# Designing a minibinder against a plant stress-response A/B barrel protein

The surface this binder covers runs along a helix of the target and onto a neighboring strand, with loops at its edges. The target is a stress-response A/B barrel domain-containing protein from flowering plants, and the binder is a helical protein of 90 residues. The structures and binding effects described here may be plausible, but all are computed and none is measured.

Target sequence: MSPSRHKGVAERSNRTKQTSAPTNHDRTDRRVGGASTEKLRGSMAAGGGVVKHILLVRFKEEVTPERLDQLIRGYAALVDAVPSMKAFHWGTDVSIENMHQGFTHVFESTFESAEGVKEYIEHPAHVEFANVFLPLLEKVVIIDYKPTSVN

Starting binder: SEESRRIFNKLNYKFWLSFLELKDEYEDVKERGGEGSEEKLEEIEEKMEEFLEKMRKEFEDKKDKLTEEQAEQMEEYLEYAKDKIEKLIQ

This is the structural model for those sequences.
């Protein structure tokens, strides 16, 4: 895996990770790890209905590195559990301008539509994960945006 | 039960999102300061008070549908939020 360039608070996109976080013994399901651009094709055809769901996070001080790893793995596993969640990436701040406002982590999820986000928010797997995740945050900012092009 | 878990999860999700949003808003205004910040802080303090009252009411309205452990957890979270808010305002 090649190291990426510095990109502020967002970690580089690992395009070679089309295999999302596989389950431990995933020999029975390659489609989950192969979450591909095919999941995004419908949203692009619908006039770019793609929505990026972004969290900027600082965890409480008592969250251990081991617990944090478990949380991040659990977050990534939502791609497998929630049909509307098409992609997941995360990273830590690498900014040299030091304008991070105390946020340390960025989590990015991709959906093909606003309806997909609504389905995700209401999905039992997401709600159950959120109830473990949210109490461990010192602060969070959530932004949902539709990527646009500049000509 | 499944019903009690559903009710608890919905209350808990709403509680934490609202609390974290209000806390962030308060800390952001307090850190930036400037003209009008005292008035904005007072507005957020009112929202924080309303949040505590609303979440307490919703919890009490549904308490008999929760397990003892779930109710105890919500009590702890409500107390935590109250204490955190009081410390922020000082």
């Amino acid at each position: 895996m090649s190291p990426s360039r510095h990109k502020g608070v967002a970690e580089r996109s690992n395009r070679t990770k089309q295999t999302s976080a596989p389950t431990n013994h995933d020999r029975t399901d390659r489609r989950v790890g192969g979450a591909s651009t095919e999941k995004l094709r419908g949203s692009m055809a619908a006039g770019g209905g793609v929505v990026k769901h972004i969290l900027l996070v600082r965890f409480k001080e008592e969250v251990t590195p081991e617990r944090l790893d478990q949380l991040i793995r659990g977050y990534a596993a939502l791609v497998d559990a929630v049909p509307s969640m098409k992609a997941f990436h995360w990273g830590t701040d690498v900014s040299i301008e030091n304008m991070h406002q105390g946020f340390t982590h960025v989590f990015e999820s991709t959906f093909e539509s606003a309806e997909g986000v609504k389905e995700y928010i209401e999905h039992p797997a997401h709600v159950e994960f959120a109830n473990v995740f949210l109490p461990l945050l010192e602060k969070v900012v959530i932004i949902d945006y539709k990527p646009t092009s500049v000509n | 039960s499944e019903e009690s878990r559903r009710i608890f999860n919905k209350l808990n999700y709403k509680f934490w999102l609202s609390f974290l949003e209000l806390k962030d808003e308060y800390e952001d205004v307090k850190e930036r300061g400037g003209e009008g910040s005292e008035e904005k802080l007072e507005e957020i303090e009112e929202k924080m008070e309303e949040f505590l009252e609303k979440m307490r009411k919703e919890f009490e309205d549904k308490k008999d549908k929760l397990t003892e452990e779930q109710a105890e957890q919500m009590e702890e979270y409500l107390e935590y939020a109250k204490d955190k808010i009081e410390k922020l305002i000082q």

The binder presents mainly its first helix. Its Tyr13, Trp16 and Leu17 meet the target's Leu134, while its Leu20 and Lys23 reach the target's strand. Each round modifies the parent sequence, the best design so far. Replacements are always in the binder, and residues numbered above 100 always belong to the target.

## Round 1: Leu17 to Tyr, Leu20 to Tyr and Tyr80 to Arg

With these replacements, the predicted interaction loses much of its strength. In the parent sequence, Leu17 rests on Leu134, Leu20 lies against Leu137 and Val140, and Tyr80, in the third helix, grazes the target's Lys60. The variant cannot be placed reliably. The new rings may crowd the interface, but the effects cannot be separated.

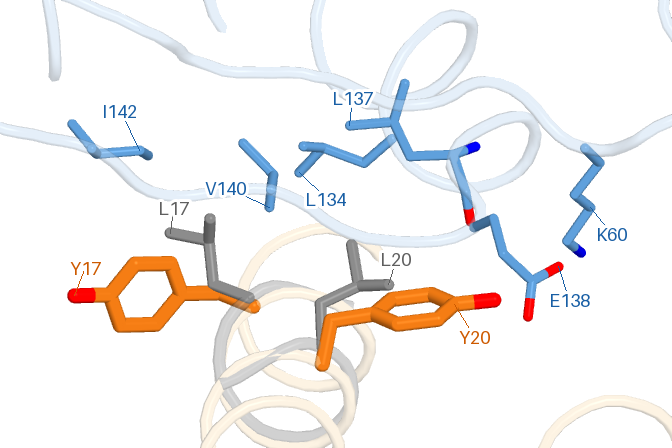
Leu20 to Tyr and Leu17 to Tyr, overlaid on the parent pose near Leu134, Leu137 and Val140, with old side chains gray, new ones orange and target residues blue. In every panel, a dashed line is a polar contact in that particular model; the text follows the consensus of the predictions, so the two can differ.

## Round 2: Leu20 to Trp

Leu20 to Trp is expected to weaken binding greatly. Leucine fits against the nonpolar Leu137 and Val140, whereas tryptophan yields no dependable pose. Both are hydrophobic, so size and shape are the likely difficulty.

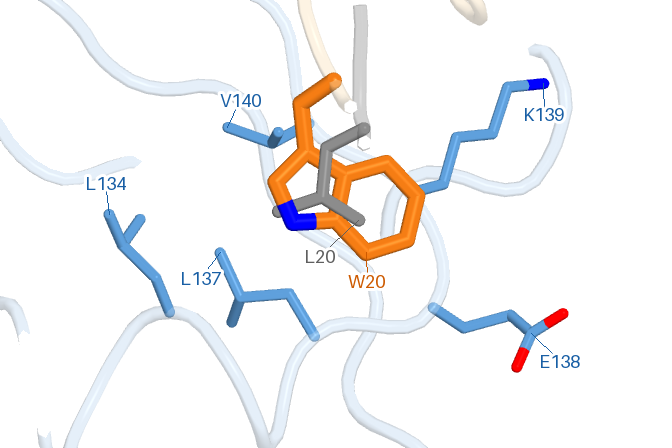
Leu20 to Trp beside the target's Leu134, Leu137 and Val140.

## Round 3: Asn9 to Asp, Trp16 to Val and Asp24 to Gln

In the model, this combination is a large loss for binding. Asn9 originally touches Val127 and hydrogen-bonds to Asn131, Trp16 covers Leu134 and Pro135, and Asp24 skims the strand. The variant's placement is uncertain. Valine offers far less nonpolar surface than tryptophan, which is one possible cause.

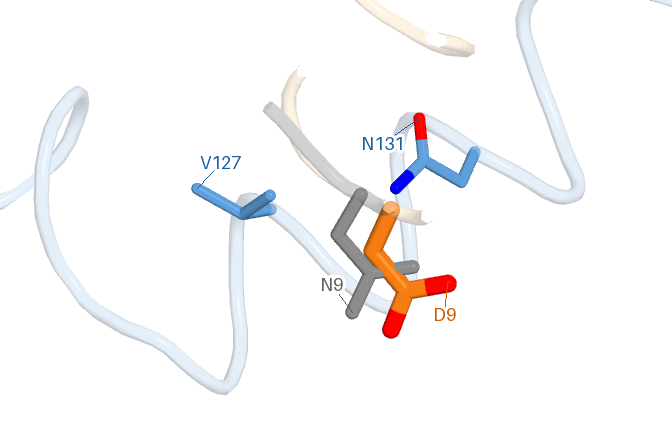
Asn9 to Asp, overlaid on the parent pose near the target's Val127 and Asn131.

## Round 4: Lys23 to Arg and Asp24 to Trp

Complex formation is predicted to suffer heavily. Arginine keeps lysine's salt bridge with Glu138 and its hydrogen bond to that residue's backbone. Tryptophan presses against Phe103, Lys139 and Val141, which aspartate only brushes. These fuller contacts do not explain the loss.

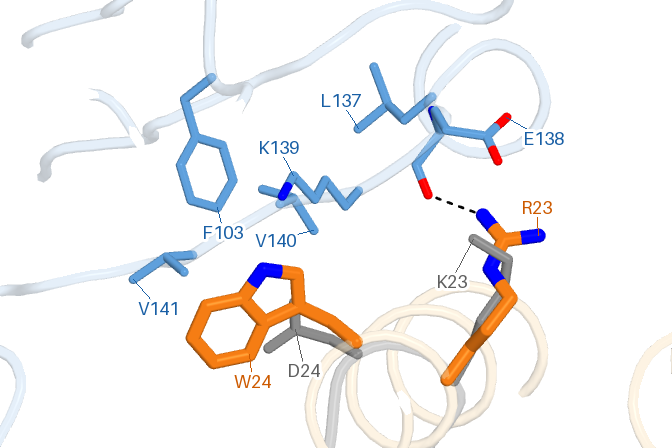
Asp24 to Trp and Lys23 to Arg near the target's Phe103, Glu138, Lys139 and Val141.

## Round 5: Tyr13 to Gln

The modelled interaction loses strength against the parent sequence. Tyrosine lies across His126, Ala130 and Leu134 on the target's helix, while glutamine only grazes the latter two. This patch appears to suit a broad ring better than a flexible polar chain.

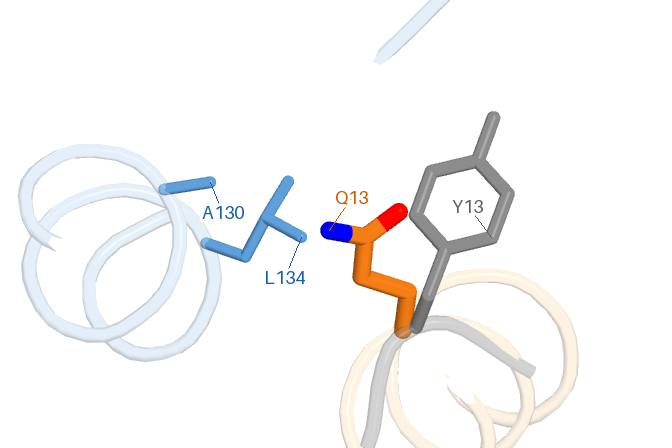
Tyr13 to Gln near the target's Ala130 and Leu134, with the old binder overlaid on the new pose.

## Round 6: Asp24 to Thr

Asp24 to Thr is expected to strengthen binding. Where aspartate makes only glancing contact, threonine nestles against Lys139 and hydrogen-bonds to the backbone of Val140. Its methyl and hydroxyl groups probably suit a strand edge offering both nonpolar surface and backbone partners. Elsewhere, the binder's Tyr80 gains a hydrogen bond to the target's Lys60, and the binder's Lys84 loses its salt bridge with Glu138. Thr24 enters the parent sequence.

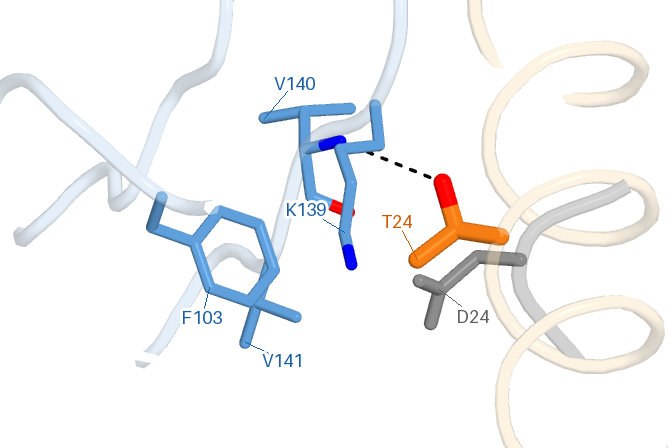
Asp24 to Thr beside the target's Phe103, Lys139, Val140 and Val141.

## Round 7: Leu17 to Asn and Tyr80 to Leu

By prediction, this pair is a major loss for binding, and no reliable pose emerges. Polar asparagine is a poor chemical substitute for the leucine against Leu134, and leucine lacks the hydroxyl with which Tyr80 can bond to the target's Lys60. Either change could contribute.

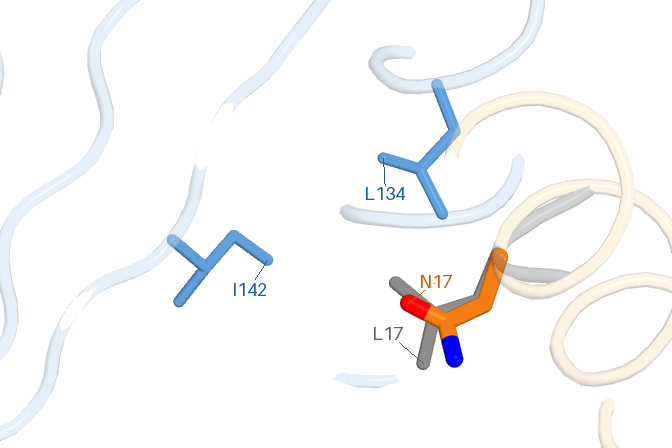
Leu17 to Asn, overlaid on the parent pose near the target's Leu134 and Ile142.

## Round 8: Tyr13 to Arg

Complex formation is computed to be less favorable. Arginine merely brushes Ile121, His126 and Leu134, giving up tyrosine's close packing and backbone hydrogen bond with Asn131. Neighboring contacts with Asn131 also loosen, though the binder's Asp28 gains a salt bridge with Lys139. As with glutamine, a flexible chain seems unable to stand in for the ring.

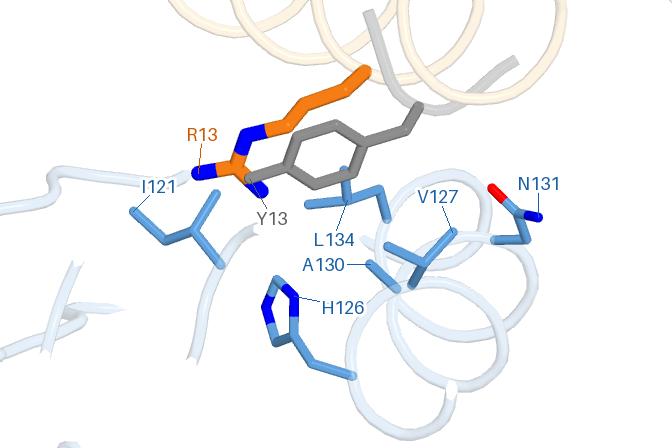
Tyr13 to Arg near the target's Ile121, His126, Ala130 and Leu134.

## Round 9: Trp16 to Glu and Leu20 to Val

The predicted interaction is weaker than that of the parent sequence. Glu16 still meets Leu134 but loses Pro135, and Val20 keeps Val140 but loses Leu134 and Leu137. The binder shifts, and its Arg5, Asn9 and Tyr80 lose polar contacts. Together, the smaller side chains probably leave the nonpolar patch poorly covered.

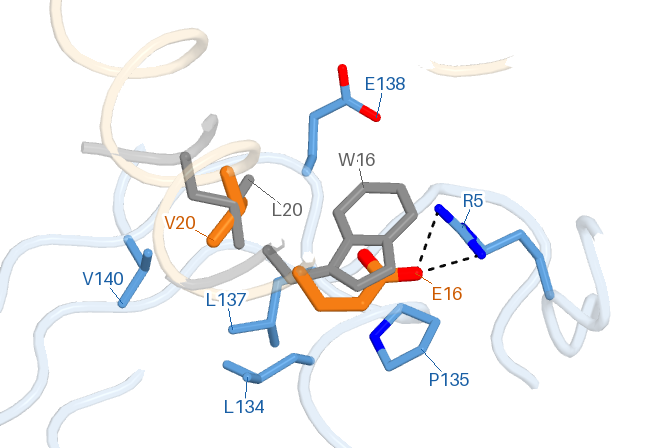
Leu20 to Val and Trp16 to Glu near the target's Leu134, Pro135, Leu137 and Val140.

## Round 10: Arg5 to Val and Leu20 to Met

These replacements are expected to weaken binding sharply. Valine, near the start of the first helix, cannot keep arginine's salt bridge with Glu128. Methionine leaves Leu134 and stretches along Leu137 to Val140, while the binder's Thr24 loses its packing against Lys139. Either replacement might be responsible.

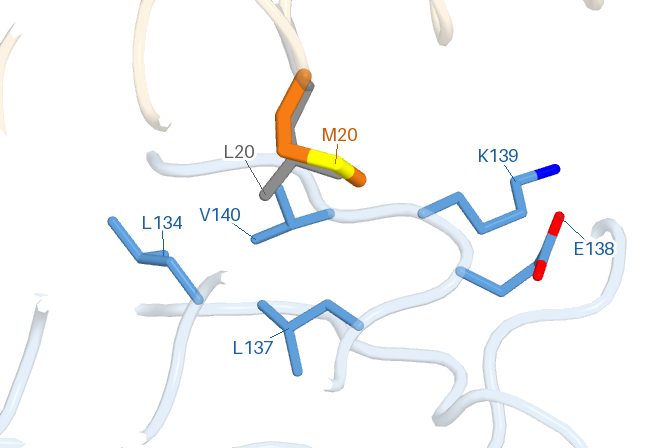
Leu20 to Met beside the target's Leu134 and Leu137 to Val140.

## Round 11: Arg5 to Gln, Trp16 to Phe and Tyr80 to Phe

The model treats this set as a large loss for binding and cannot place it with confidence. Gln5 lacks the charge that pairs with Glu128, Phe16 offers a smaller ring to Leu134 and Pro135, and Phe80 has no hydroxyl for the target's Lys60. Modest chemical changes may add up.

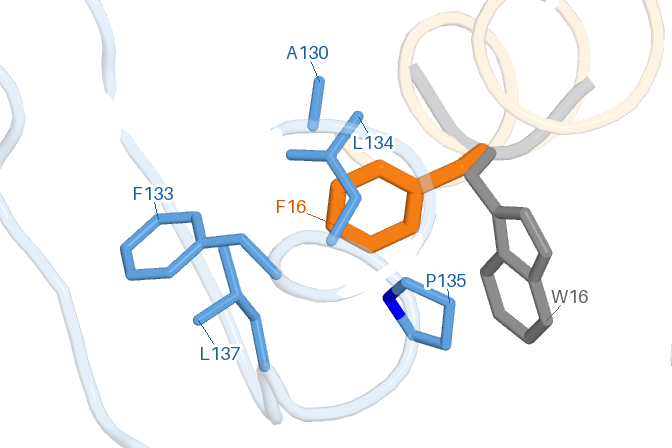
Trp16 to Phe, overlaid on the parent pose near the target's Leu134 and Pro135.

## Round 12: Asn12 to Tyr and Leu17 to Phe

Predicted complex formation falls far behind that of the parent sequence. There, Asn12 hydrogen-bonds to Asn131 and Leu17 touches Leu134. The variant has no trustworthy pose, perhaps because one or both rings are too bulky.

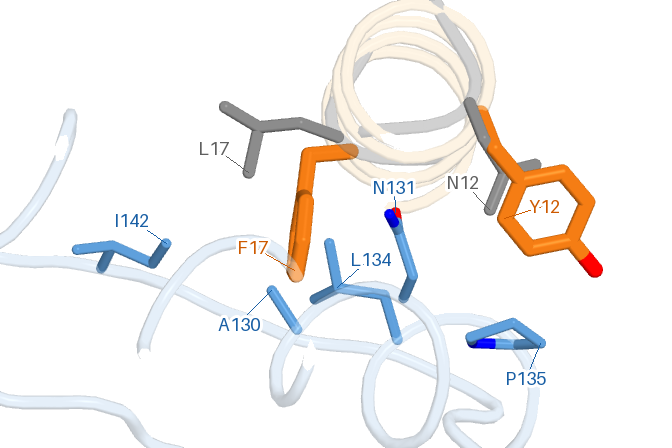
Asn12 to Tyr and Leu17 to Phe, overlaid on the parent pose near the target's Asn131 and Leu134.

## Round 13: Leu20 to Met and Lys84 to Ile

The computed interaction loses a great deal of strength. Position 84, in the third helix, has no lasting target contact before or after. Met20 again trades Leu134 for Glu138 and Lys139. Since both methionine variants fare poorly, leucine's branched shape probably matters, although neither tests methionine alone.

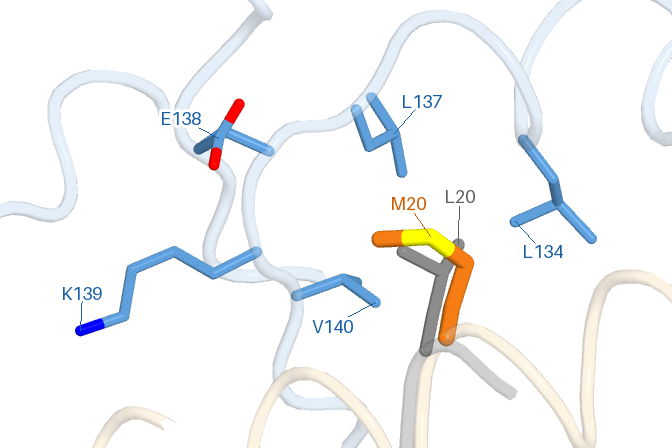
Leu20 to Met near the target's Leu134, Leu137, Glu138, Lys139 and Val140.

## Round 14: Arg5 to Lys, Glu21 to Leu and Lys57 to Glu

This combination is expected to strengthen binding. Lys5 only grazes Glu128, so the salt bridge is evidently dispensable here. Leu21 brings a nonpolar side chain lightly against Val140, and position 57, in the second helix, stays clear of the target. The binder's Leu20 loses Val140, and its Tyr80 loses the bond to the target's Lys60. The contacts do not account for the gain. All three replacements join the parent sequence.

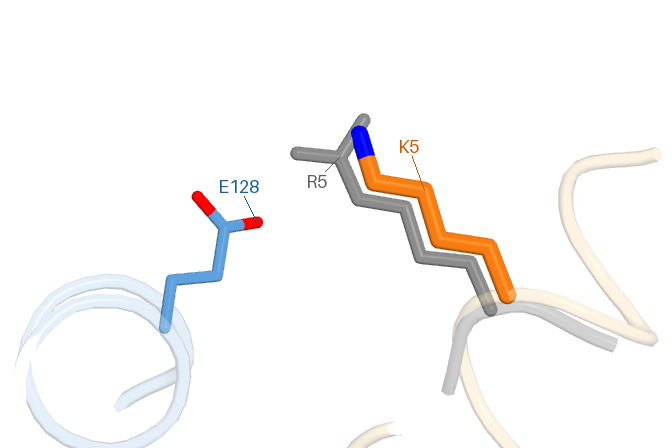
Arg5 to Lys in the binder, near the target's Glu128.

## Round 15: Asp28 to Gly and Tyr77 to Thr

The model counts this pair as a gain for binding. Gly28 gives up aspartate's faint contact with Gln101, and position 77, in the third helix, makes no steady target contact in either form. The binder's Arg32 now hydrogen-bonds to Gln101 and its Tyr80 regains the target's Lys60, while its Leu17 leaves Leu134. The benefit may therefore be indirect, and neither replacement can claim it alone. Both are carried forward.

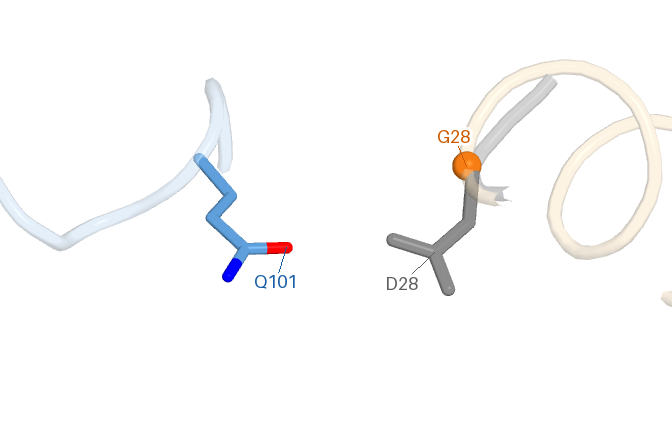
Asp28 to Gly near the target's Gln101.

## Round 16: Thr24 to Asp and Ile89 to Val

Complex formation is predicted to be far less favorable. Asp24 loses threonine's packing against Lys139 and Val140 and its hydrogen bond to the Val140 backbone, and the binder's Arg32 releases Gln101. Position 89, at the end of the third helix, stays away from the target. Read alongside round 6, the result points to the loss of threonine.

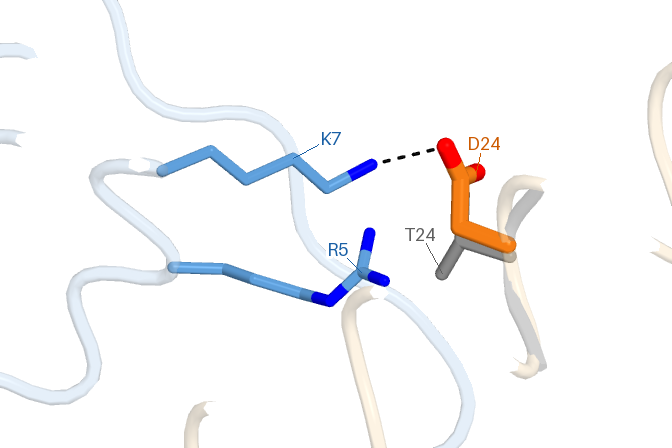
Thr24 to Asp, with the old binder overlaid on the new pose and the target's own Arg5 and Lys7 drawn.

## Round 17: Asn9 to Phe, Leu21 to Asp and Tyr80 to Leu

The modelled interaction is much weaker than that of the parent sequence. Phe9 keeps the backbone hydrogen bond with Asn131 and adds packing there and on Glu128, and the binder's Leu17 returns to Leu134. However, Asp21 loses the light touch on Val140, Leu80 cannot bond to the target's Lys60, and the binder's Tyr13 loses its bond with Asn131. These losses may outweigh the added packing.

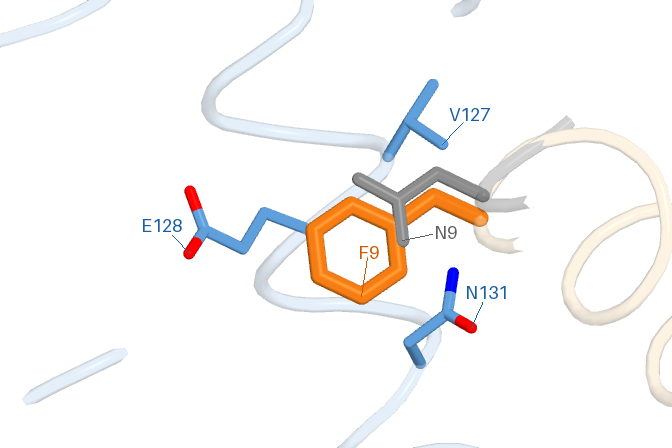
Asn9 to Phe beside the target's Val127, Glu128 and Asn131.

## The resulting design

The best design is that of round 15, which carries Arg5 to Lys, Glu21 to Leu, Asp24 to Thr, Asp28 to Gly, Lys57 to Glu and Tyr77 to Thr. It is predicted to bind far better than the starting binder, with a confidently modelled interface.

Final binder: SEESKRIFNKLNYKFWLSFLLLKTEYEGVKERGGEGSEEKLEEIEEKMEEFLEKMREEFEDKKDKLTEEQAEQMEETLEYAKDKIEKLIQ

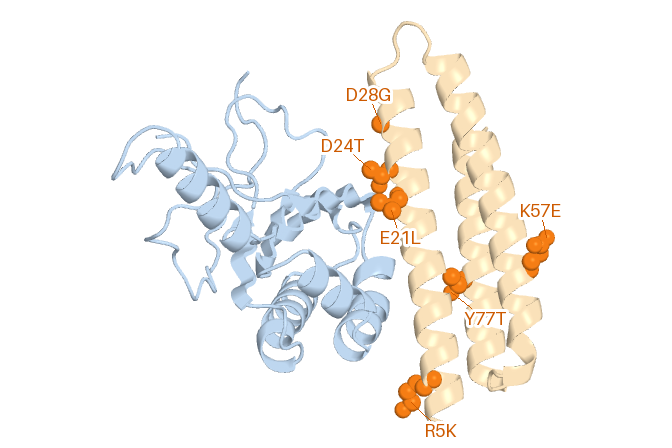
The whole complex, with the target pale blue, the binder pale orange and side chains that differ from the start as orange spheres.

## What this target wants from a binder

The predictions favor a helix that covers the nonpolar surface around the target's Leu134. On the binder, this means tyrosine at position 13 across His126, Val127, Ala130 and Leu134, and leucine at 20 against Leu134 and Leu137. Tryptophan at 16, over Leu134 and Pro135, and leucine at 17 also seem worth keeping, though they are only ever replaced in combination.

At the strand edge, the clearest predicted gain comes from a small, uncharged threonine at 24 that bonds to the Val140 backbone. Polar contacts frame the interface: the binder's Asn9 and Asn12 meet Asn131, its Lys23 pairs with Glu138, its Arg32 reaches Gln101, and its Tyr80 bonds to the target's Lys60.

The predictions disfavor glutamine or arginine at 13, tryptophan and probably methionine at 20, and aspartate at 24. They also caution against adding bulk merely to increase contact, since a design can touch more of this target and still be expected to bind less well.